Minibinder variants against Endonuclease V

Target, Endonuclease V: MTRINLVDPTELSRQHLVAEYRELPRIFALVRAAQSKGLRPSDLKAPTAYVLGRGHMLFFYDKCMFLLRRQQSLIREMRSRGYNPNFAYPNDLITGLDQHWLGDYEPTDAALAINRARIKERTK

Starting binder: QNFSAADYALMSREAQELGKTGSREEFRARAAEFRRIMRELGSSFFTDEDIDDIIDDAEELLFGDQ

The predicted pose of the binder on its target:
């Protein structure tokens, strides 16, 4: 299962970079399903911190501005590497989402350490 | 392996329809339609495994605590 990374995309292998780029749009779709049901962030059993296991994706559902910036940075890095991703409409990812999904997020040093350790383990 | 504006619009619209279901039984019926639509009208960007993962995540989100 692909995880959302926190480190700068320059630190990612091709495989990890492409996998995350594919994963992020699915999160926005699931947020839309939650919104359609009438759920709010307070209705979710989301973790309070970045985790790799159960709740990994739920942690991000109310951080859609972070996810949008993340997708933009993944695309920029893919273009810098010459992969030519065809994703020309990143702002549409948030179109129609209620404000309470559009939060931001600043990774802590602890969260970055968890993510770097996961990346190092998977690079072997 | 393009992920087009049309692919995103289709995925988003169909995910919203999953969210409108009122029971796990109704969800599973709608999820079968979601799978058919994504396979027939979606691009090859999503694998069958990707589609199944989205459905599983949505079911847990909407009707979890089993």
């Amino acid at each position: 299962m692909t995880r959302i990374n926190l480190v700068d995309p320059t630190e990612l292998s091709r495989q990890h970079l492409v996998a995350e780029y594919r994963e992020l749009p699915r999160i926005f779709a699931l947020v839309r399903a939650a919104q359609s049901k009438g759920l709010r962030p307070s209705d979710l059993k989301a973790p309070t911190a970045y985790v790799l296991g159960r709740g990994h994706m739920l942690f991000f559902y109310d951080k859609c501005m972070f996810l949008l910036r993340r997708q933009q940075s993944l695309i920029r890095e893919m273009r810098s590497r010459g992969y030519n991703p065809n994703f020309a409409y990143p702002n549409d990812l948030i179109t129609g989402l209620d404000q309470h999904w559009l939060g931001d997020y600043e990774p802590t040093d602890a969260a970055l350490a968890i993510n770097r350790a996961r990346i190092k383990e998977r690079t072997k | 392996q393009n992920f087009s504006a049309a692919d995103y619009a289709l995925m988003s619209r169909e995910a919203q329809e999953l969210g409108k279901t009122g029971s796990r039984e109704e969800f599973r019926a709608r999820a079968a339609e979601f799978r058919r639509i994504m396979r027939e009208l979606g691009s090859s960007f999503f694998t069958d495994e990707d589609i199944d993962d989205i459905i599983d995540d949505a079911e847990e989100l909407l009707f979890g605590d089993q």

Every structure and outcome here is computed: a prediction decides how each variant fares, and nothing is measured at the bench.

1. What does Tyr8→Trp + Ile54→Tyr do to the starting binder? Tyr8, in its first helix, hydrogen-bonds to target Arg32 and the backbone of Leu93, while Ile54, in the third helix, rests against target Arg26. Prediction: The variant is a much poorer predicted binder, with no reliable placement on the target. Both side chains grow, so crowding is plausible at either site. The starting design remains the lead.

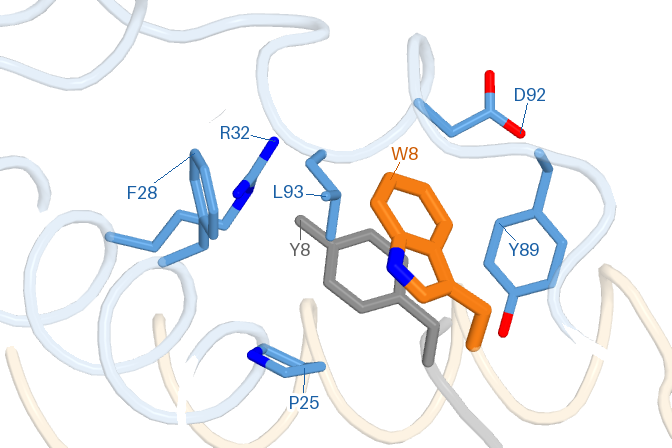
Tyr8→Trp overlaid on the earlier pose near target Pro25, Phe28, Arg32 and Leu93, with the old side chain gray, the new one orange and target residues blue. In every panel, a dashed line is a polar contact in that particular model; only those that persist from model to model count as bonds in the text.

2. How does Phe45→Gly + Phe46→Trp fare? In the binder loop before the third helix, Phe45 lies against target Tyr21 and Arg22, and Phe46 has no lasting target contact. Prediction: This is a far poorer predicted binder, and its position on the target is uncertain. Glycine may loosen the loop, or tryptophan may disturb the binder's own packing. Neither mutation is kept.

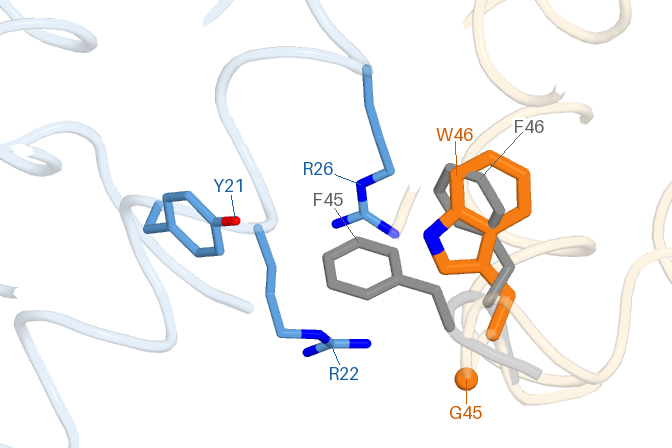
Phe45→Gly + Phe46→Trp overlaid on the earlier pose, with target Tyr21, Arg22 and Arg26.

3. What follows from Ala15→Leu + Phe45→Ala + Leu61→Val? Binder Ala15 touches target Ala29, Phe45 meets target Tyr21 and Arg22, and Leu61, late in the third helix, contacts target Ala34 and Tyr61. Prediction: The result is a much better predicted binder and becomes the current lead. Leu15 reaches target Leu30 as well as Ala29, the Ala45 backbone hydrogen-bonds to target Arg22, and Val61 nestles among target Leu30, Leu44, Leu58 and Tyr61. A closer hydrophobic fit around Leu30 is a likely contributor, though the three mutations cannot be credited separately.

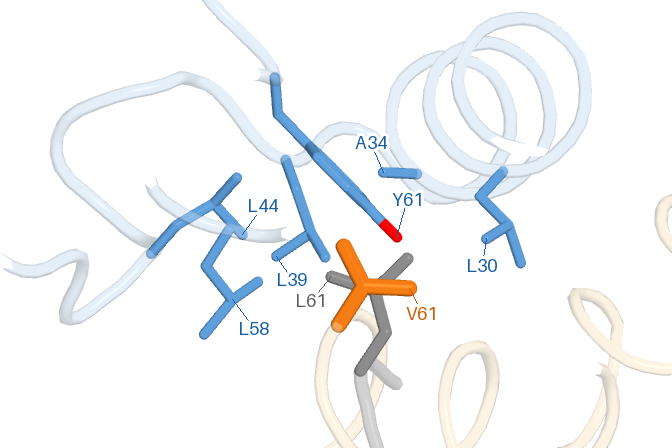
Leu61→Val among target Leu30, Ala34, Leu44, Leu58 and Tyr61.

4. How does Ala5→Gly + Phe63→Leu compare with the current lead? Binder Ala5, early in the first helix, touches target Phe87, and Phe63, in the third, leans on target Lys37. Prediction: It is a far poorer predicted binder, so the lead stands. Gly5 only grazes target Asn86 and Phe87, and Leu63 holds no consistent contact. Both sites give up nonpolar surface, and glycine may also weaken the helix.

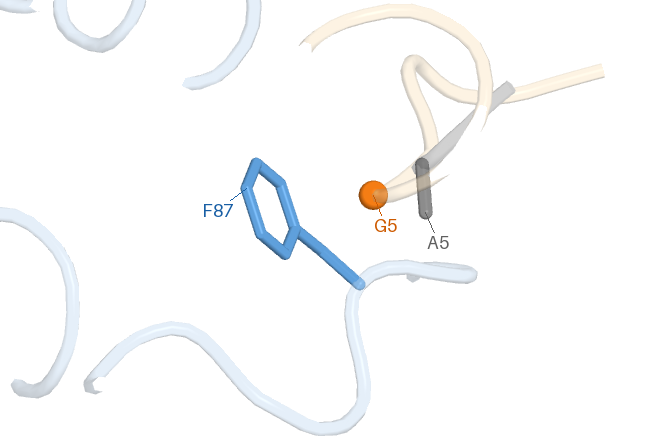
Ala5→Gly beside target Phe87.

5. What is the effect of Ile54→Ala + Gln66→Leu? Binder Ile54 sits against target Arg26, whereas the terminal Gln66 makes no regular contact. Prediction: A much poorer predicted binder results, with no dependable bound structure, and it is set aside. Alanine probably covers less of the arginine's long side chain than isoleucine does, although a cost from Leu66 cannot be excluded.

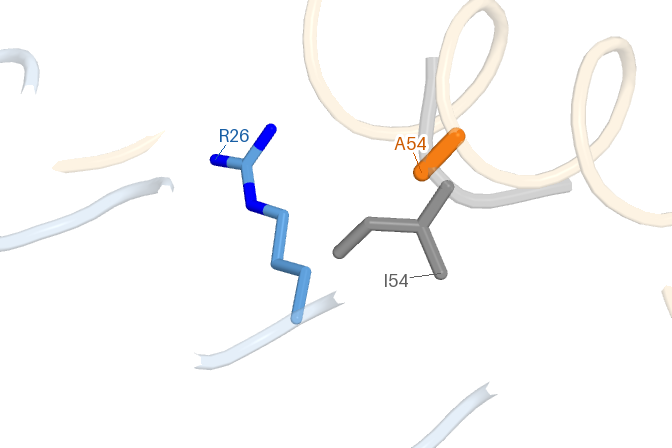
Ile54→Ala overlaid on the earlier pose next to target Arg26.

6. What happens with Gln1→Asn + Met11→Leu + Thr21→Val? Binder Gln1 brushes target Val18 and Tyr21, Met11 in the first helix contacts target Arg26, and the backbone of loop residue Thr21 hydrogen-bonds to target Lys37. Prediction: The lead stays, as this is a far poorer predicted binder whose placement is unresolved. The contacts do not reveal why. One possibility is that the Thr21 hydroxyl, which valine lacks, helps shape the binder's loop.

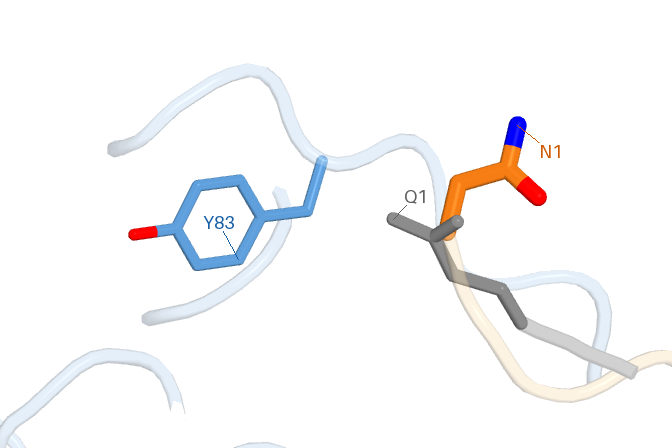
Gln1→Asn with target Tyr83.

7. Where does Ala5→Gly + Asp65→Glu leave the design? Binder Ala5 touches target Phe87, and Asp65, in the tail, forms a salt bridge with target Arg54. Prediction: The variant is a much poorer predicted binder and is dropped. Gly5 merely skims target residues 86 to 88, and Glu65 loses the salt bridge, making only faint contact with target Lys45. Both Gly5 variants fare badly, which hints that the alanine methyl matters, but neither isolates it.

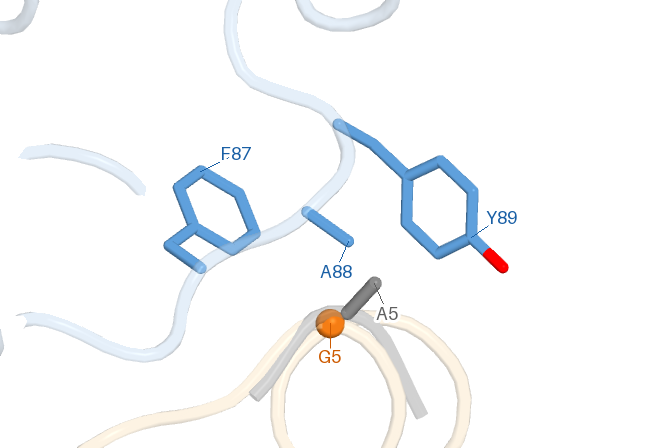
Ala5→Gly near target Phe87, Ala88 and Tyr89.

8. What comes of Asn2→Gln + Glu49→Gly? Binder Asn2 lightly touches target Asn86, and Glu49, in the third helix, just reaches target Met1. Prediction: This pair makes a far poorer predicted binder, with no trustworthy pose, and is not kept. Such light contacts hardly explain the result, though glycine could destabilize the helix that faces target Arg26.

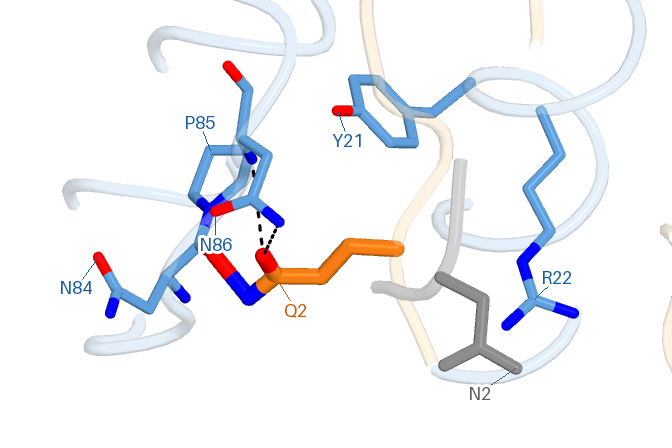
Asn2→Gln with target Tyr21, Arg22, Asn84, Pro85 and Asn86.

9. How does the binder respond to Phe3→Pro + Ala5→Pro? Its Phe3 lies among target Tyr21, Arg22, Pro25 and Phe87, with a backbone hydrogen bond to Tyr21, and its Ala5 touches target Phe87. Prediction: It becomes a much poorer predicted binder, leaving the lead unchanged. Pro5 still meets target Phe87, but Pro3 retains only target Arg22, and binder Tyr8 loses target Ala29, Arg32 and Leu93. Proline has neither a broad aromatic ring nor a backbone NH, so an anchor is probably lost at position 3.

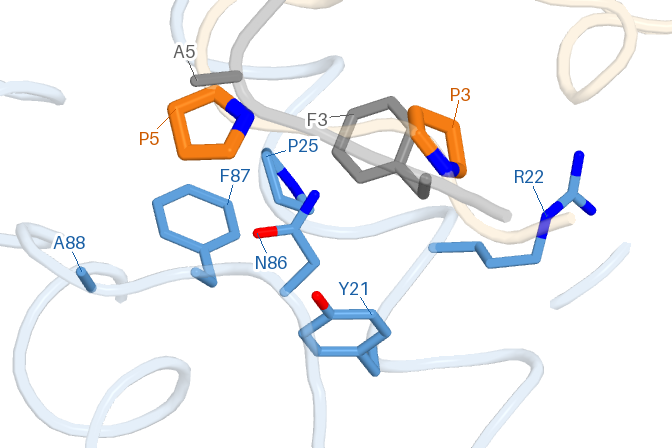
Phe3→Pro + Ala5→Pro with target Tyr21, Arg22, Pro25 and Phe87.

10. What does Tyr8→Phe + Asp53→Glu change? Binder Tyr8 sits among target Pro25, Ala29, Phe87 and Leu93, hydrogen-bonding to Arg32 and the Ala29 backbone, while Asp53, in the third helix, touches target Met1. Prediction: The variant is a better predicted binder and takes over as the current lead. Phe8 gives up the hydrogen bonds but adds target Phe28 to its neighbours, suggesting that this largely nonpolar pocket needs no hydroxyl. The longer Glu53 forms a salt bridge with target Arg26, despite lying near the like charge of target Glu23. Either mutation could supply the gain.

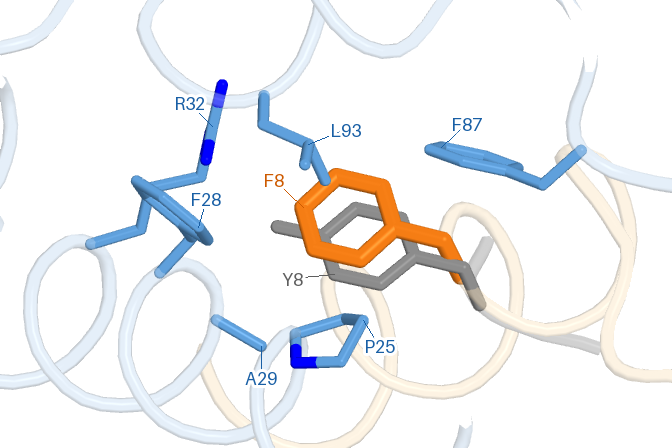
Tyr8→Phe among target Pro25, Phe28, Ala29, Arg32, Phe87 and Leu93.

11. What about Glu60→Tyr + Leu62→Phe, late in the binder's third helix? Glu60 grazes target Arg54, and Leu62 contacts target Lys37 through both side chain and backbone. Prediction: This is an about equally good predicted binder, and the lead is retained. Tyr60 lies against target Arg54 and Leu58, and Phe62 against target Ala33 and Lys37. Rings seem to fit here, but their gains may be offset by losses such as the salt bridge from binder Asp57 to target Arg3.

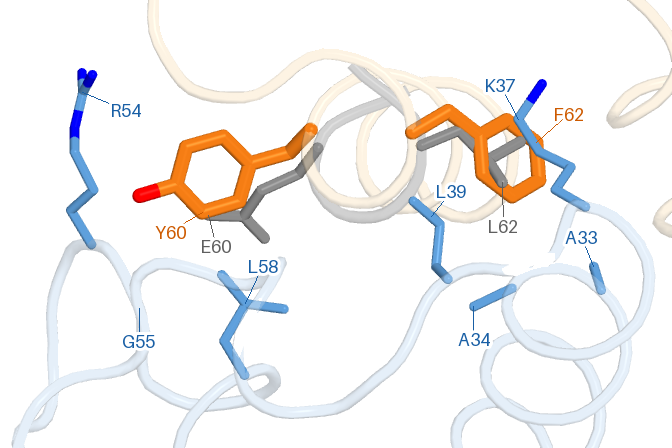
Glu60→Tyr + Leu62→Phe with target Ala33, Lys37, Arg54 and Leu58.

12. How does Ser12→Glu + Asp57→Ile + Val61→Phe turn out? Binder Ser12 touches target Ala29, Asp57 pairs with target Arg3 and contacts Leu30, and Val61 sits against target Leu44, Leu58 and Tyr61. Prediction: It is a far poorer predicted binder, with no convincing bound arrangement, and is discarded. Any of the three could be responsible: Glu12 puts a charge by a nonpolar surface, Ile57 cannot form the salt bridge, and Phe61 may overfill the space that valine occupies.

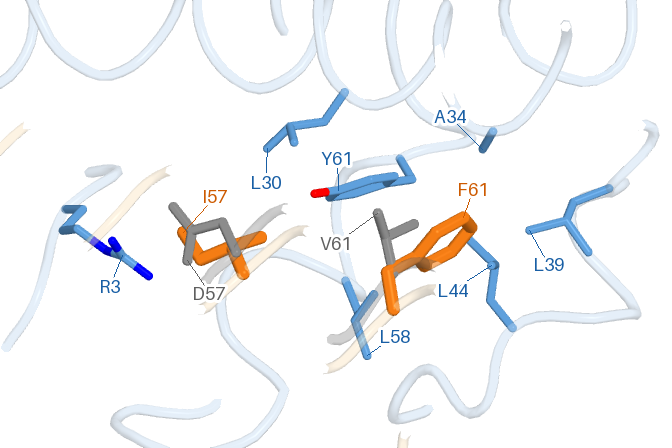
Asp57→Ile + Val61→Phe overlaid on the earlier pose, with target Arg3, Leu30, Leu44, Leu58 and Tyr61.

13. What does Leu62→Ala + Asp65→Lys bring? Binder Leu62 rests against target Lys37 and hydrogen-bonds to it through the backbone, and Asp65 pairs with target Arg54. Prediction: The variant is a much poorer predicted binder and does not replace the lead. Ala62 keeps only the backbone bond, and Lys65 contacts target Lys45 instead of Arg54. The binder shifts, its Phe3 leaving target Tyr21 and Pro25. Lost bulk and a reversed charge near basic residues may together unseat it.

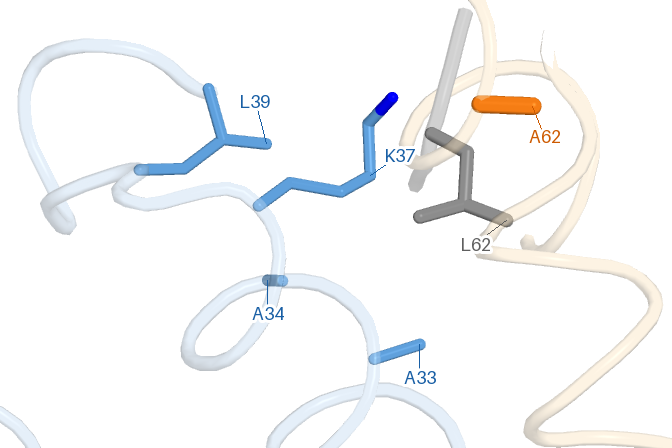
Leu62→Ala with target Ala33, Ala34, Lys37 and Leu39.

14. What results from Leu62→Ala + Phe63→Glu + Asp65→Tyr? Binder Leu62 lies against target Lys37, Phe63 brushes the same lysine, and Asp65 makes its salt bridge with target Arg54. Prediction: Again the lead holds, since this is a far poorer predicted binder. Ala62 retains just its backbone bond, Glu63 scarcely reaches target Arg54, and Tyr65 meets target Leu39. The pose moves and binder Phe3 again loses contacts, suggesting that the leucine, the aspartate or both help position the whole binder.

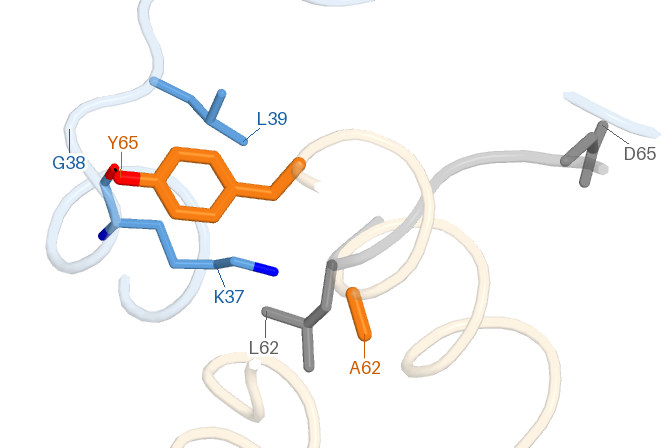
Leu62→Ala + Asp65→Tyr with target Lys37, Gly38 and Leu39, the old binder overlaid on the new pose.

15. How does Gly19→Ile + Ile54→Tyr perform? Binder Gly19, late in the first helix, makes only slight contact with target Lys37, and Ile54 rests against target Arg26. Prediction: This is a much poorer predicted binder that cannot be placed with confidence, so it is dropped. Tyr54 is shared with variant 1 and may be too bulky beside the arginine, though the β-branched Ile19 could also fit badly in the helix.

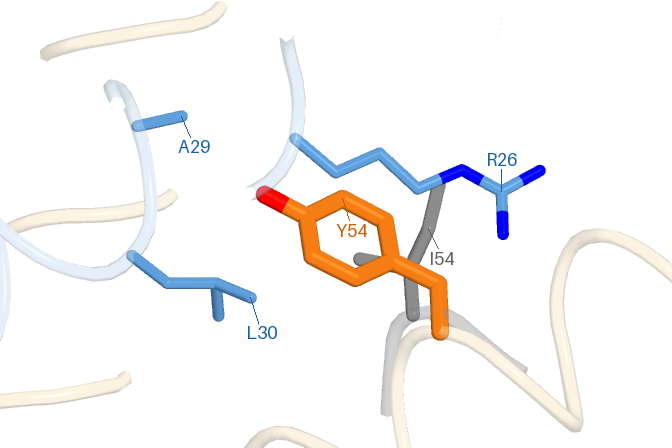
Ile54→Tyr overlaid on the earlier pose, with target Arg26, Ala29 and Leu30.

16. What is the outcome of Met11→Leu + Gly19→Phe? Binder Met11 contacts target Arg26 and Ala29, and Gly19 just grazes target Lys37. Prediction: The variant is a better predicted binder and becomes the current lead. Leu11 keeps both of methionine's partners, while Phe19 spreads over target Leu30, Ala33 and Ala34, with a backbone hydrogen bond to Lys37. Covering this nonpolar patch probably helps, although the ring is not tested alone. Leu11 is evidently tolerated here, which shifts suspicion in variant 6 toward the other mutations.

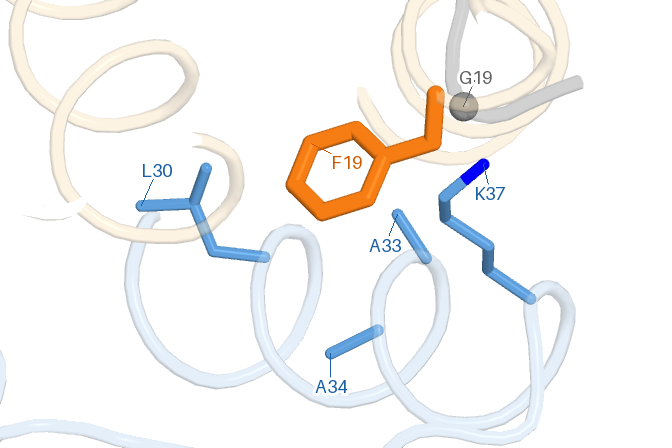
Gly19→Phe with target Leu30, Ala33, Ala34 and Lys37.

Variant 16 is the best overall, a far better predicted binder than the start, with a confidently modelled interface. It carries Tyr8→Phe + Met11→Leu + Ala15→Leu + Gly19→Phe + Phe45→Ala + Asp53→Glu + Leu61→Val.

Final binder: QNFSAADFALLSRELQELFKTGSREEFRARAAEFRRIMRELGSSAFTDEDIDEIIDDAEEVLFGDQ

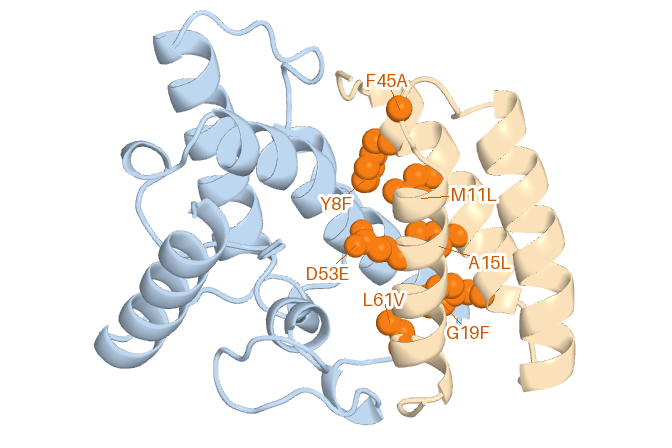
The final complex, with the target pale blue, the binder pale orange and side chains that differ from the start as orange spheres.

What does this target want from a binder? The predictions favor nonpolar cover along the target helix that runs from Tyr21 to Lys37. Binder Phe3 and Phe8 supply aromatic rings around target Pro25 and Phe87, while binder Leu11, Leu15 and Phe19 cover the stretch from target Arg26 to Ala34. They also favor a compact valine at binder position 61 beside target Tyr61, and leucine or phenylalanine at 62 against target Lys37. Around the target's arginines, they favor acidic side chains: binder Asp50 pairs with Arg22 and Arg26, Glu53 with Arg26, and Asp57 with Arg3. Binder Ile54 adds a medium-sized hydrophobic contact with target Arg26, and alanine suffices at binder position 45, whose backbone bonds to target Arg22.

The predictions disfavor variants with proline at binder positions 3 and 5, glycine at 5, 45 or 49, tryptophan at 8, alanine or tyrosine at 54, phenylalanine at 61, alanine at 62, or a replacement for Asp65. Each of these is tested only alongside other mutations, so the warnings apply most firmly to the combinations tried.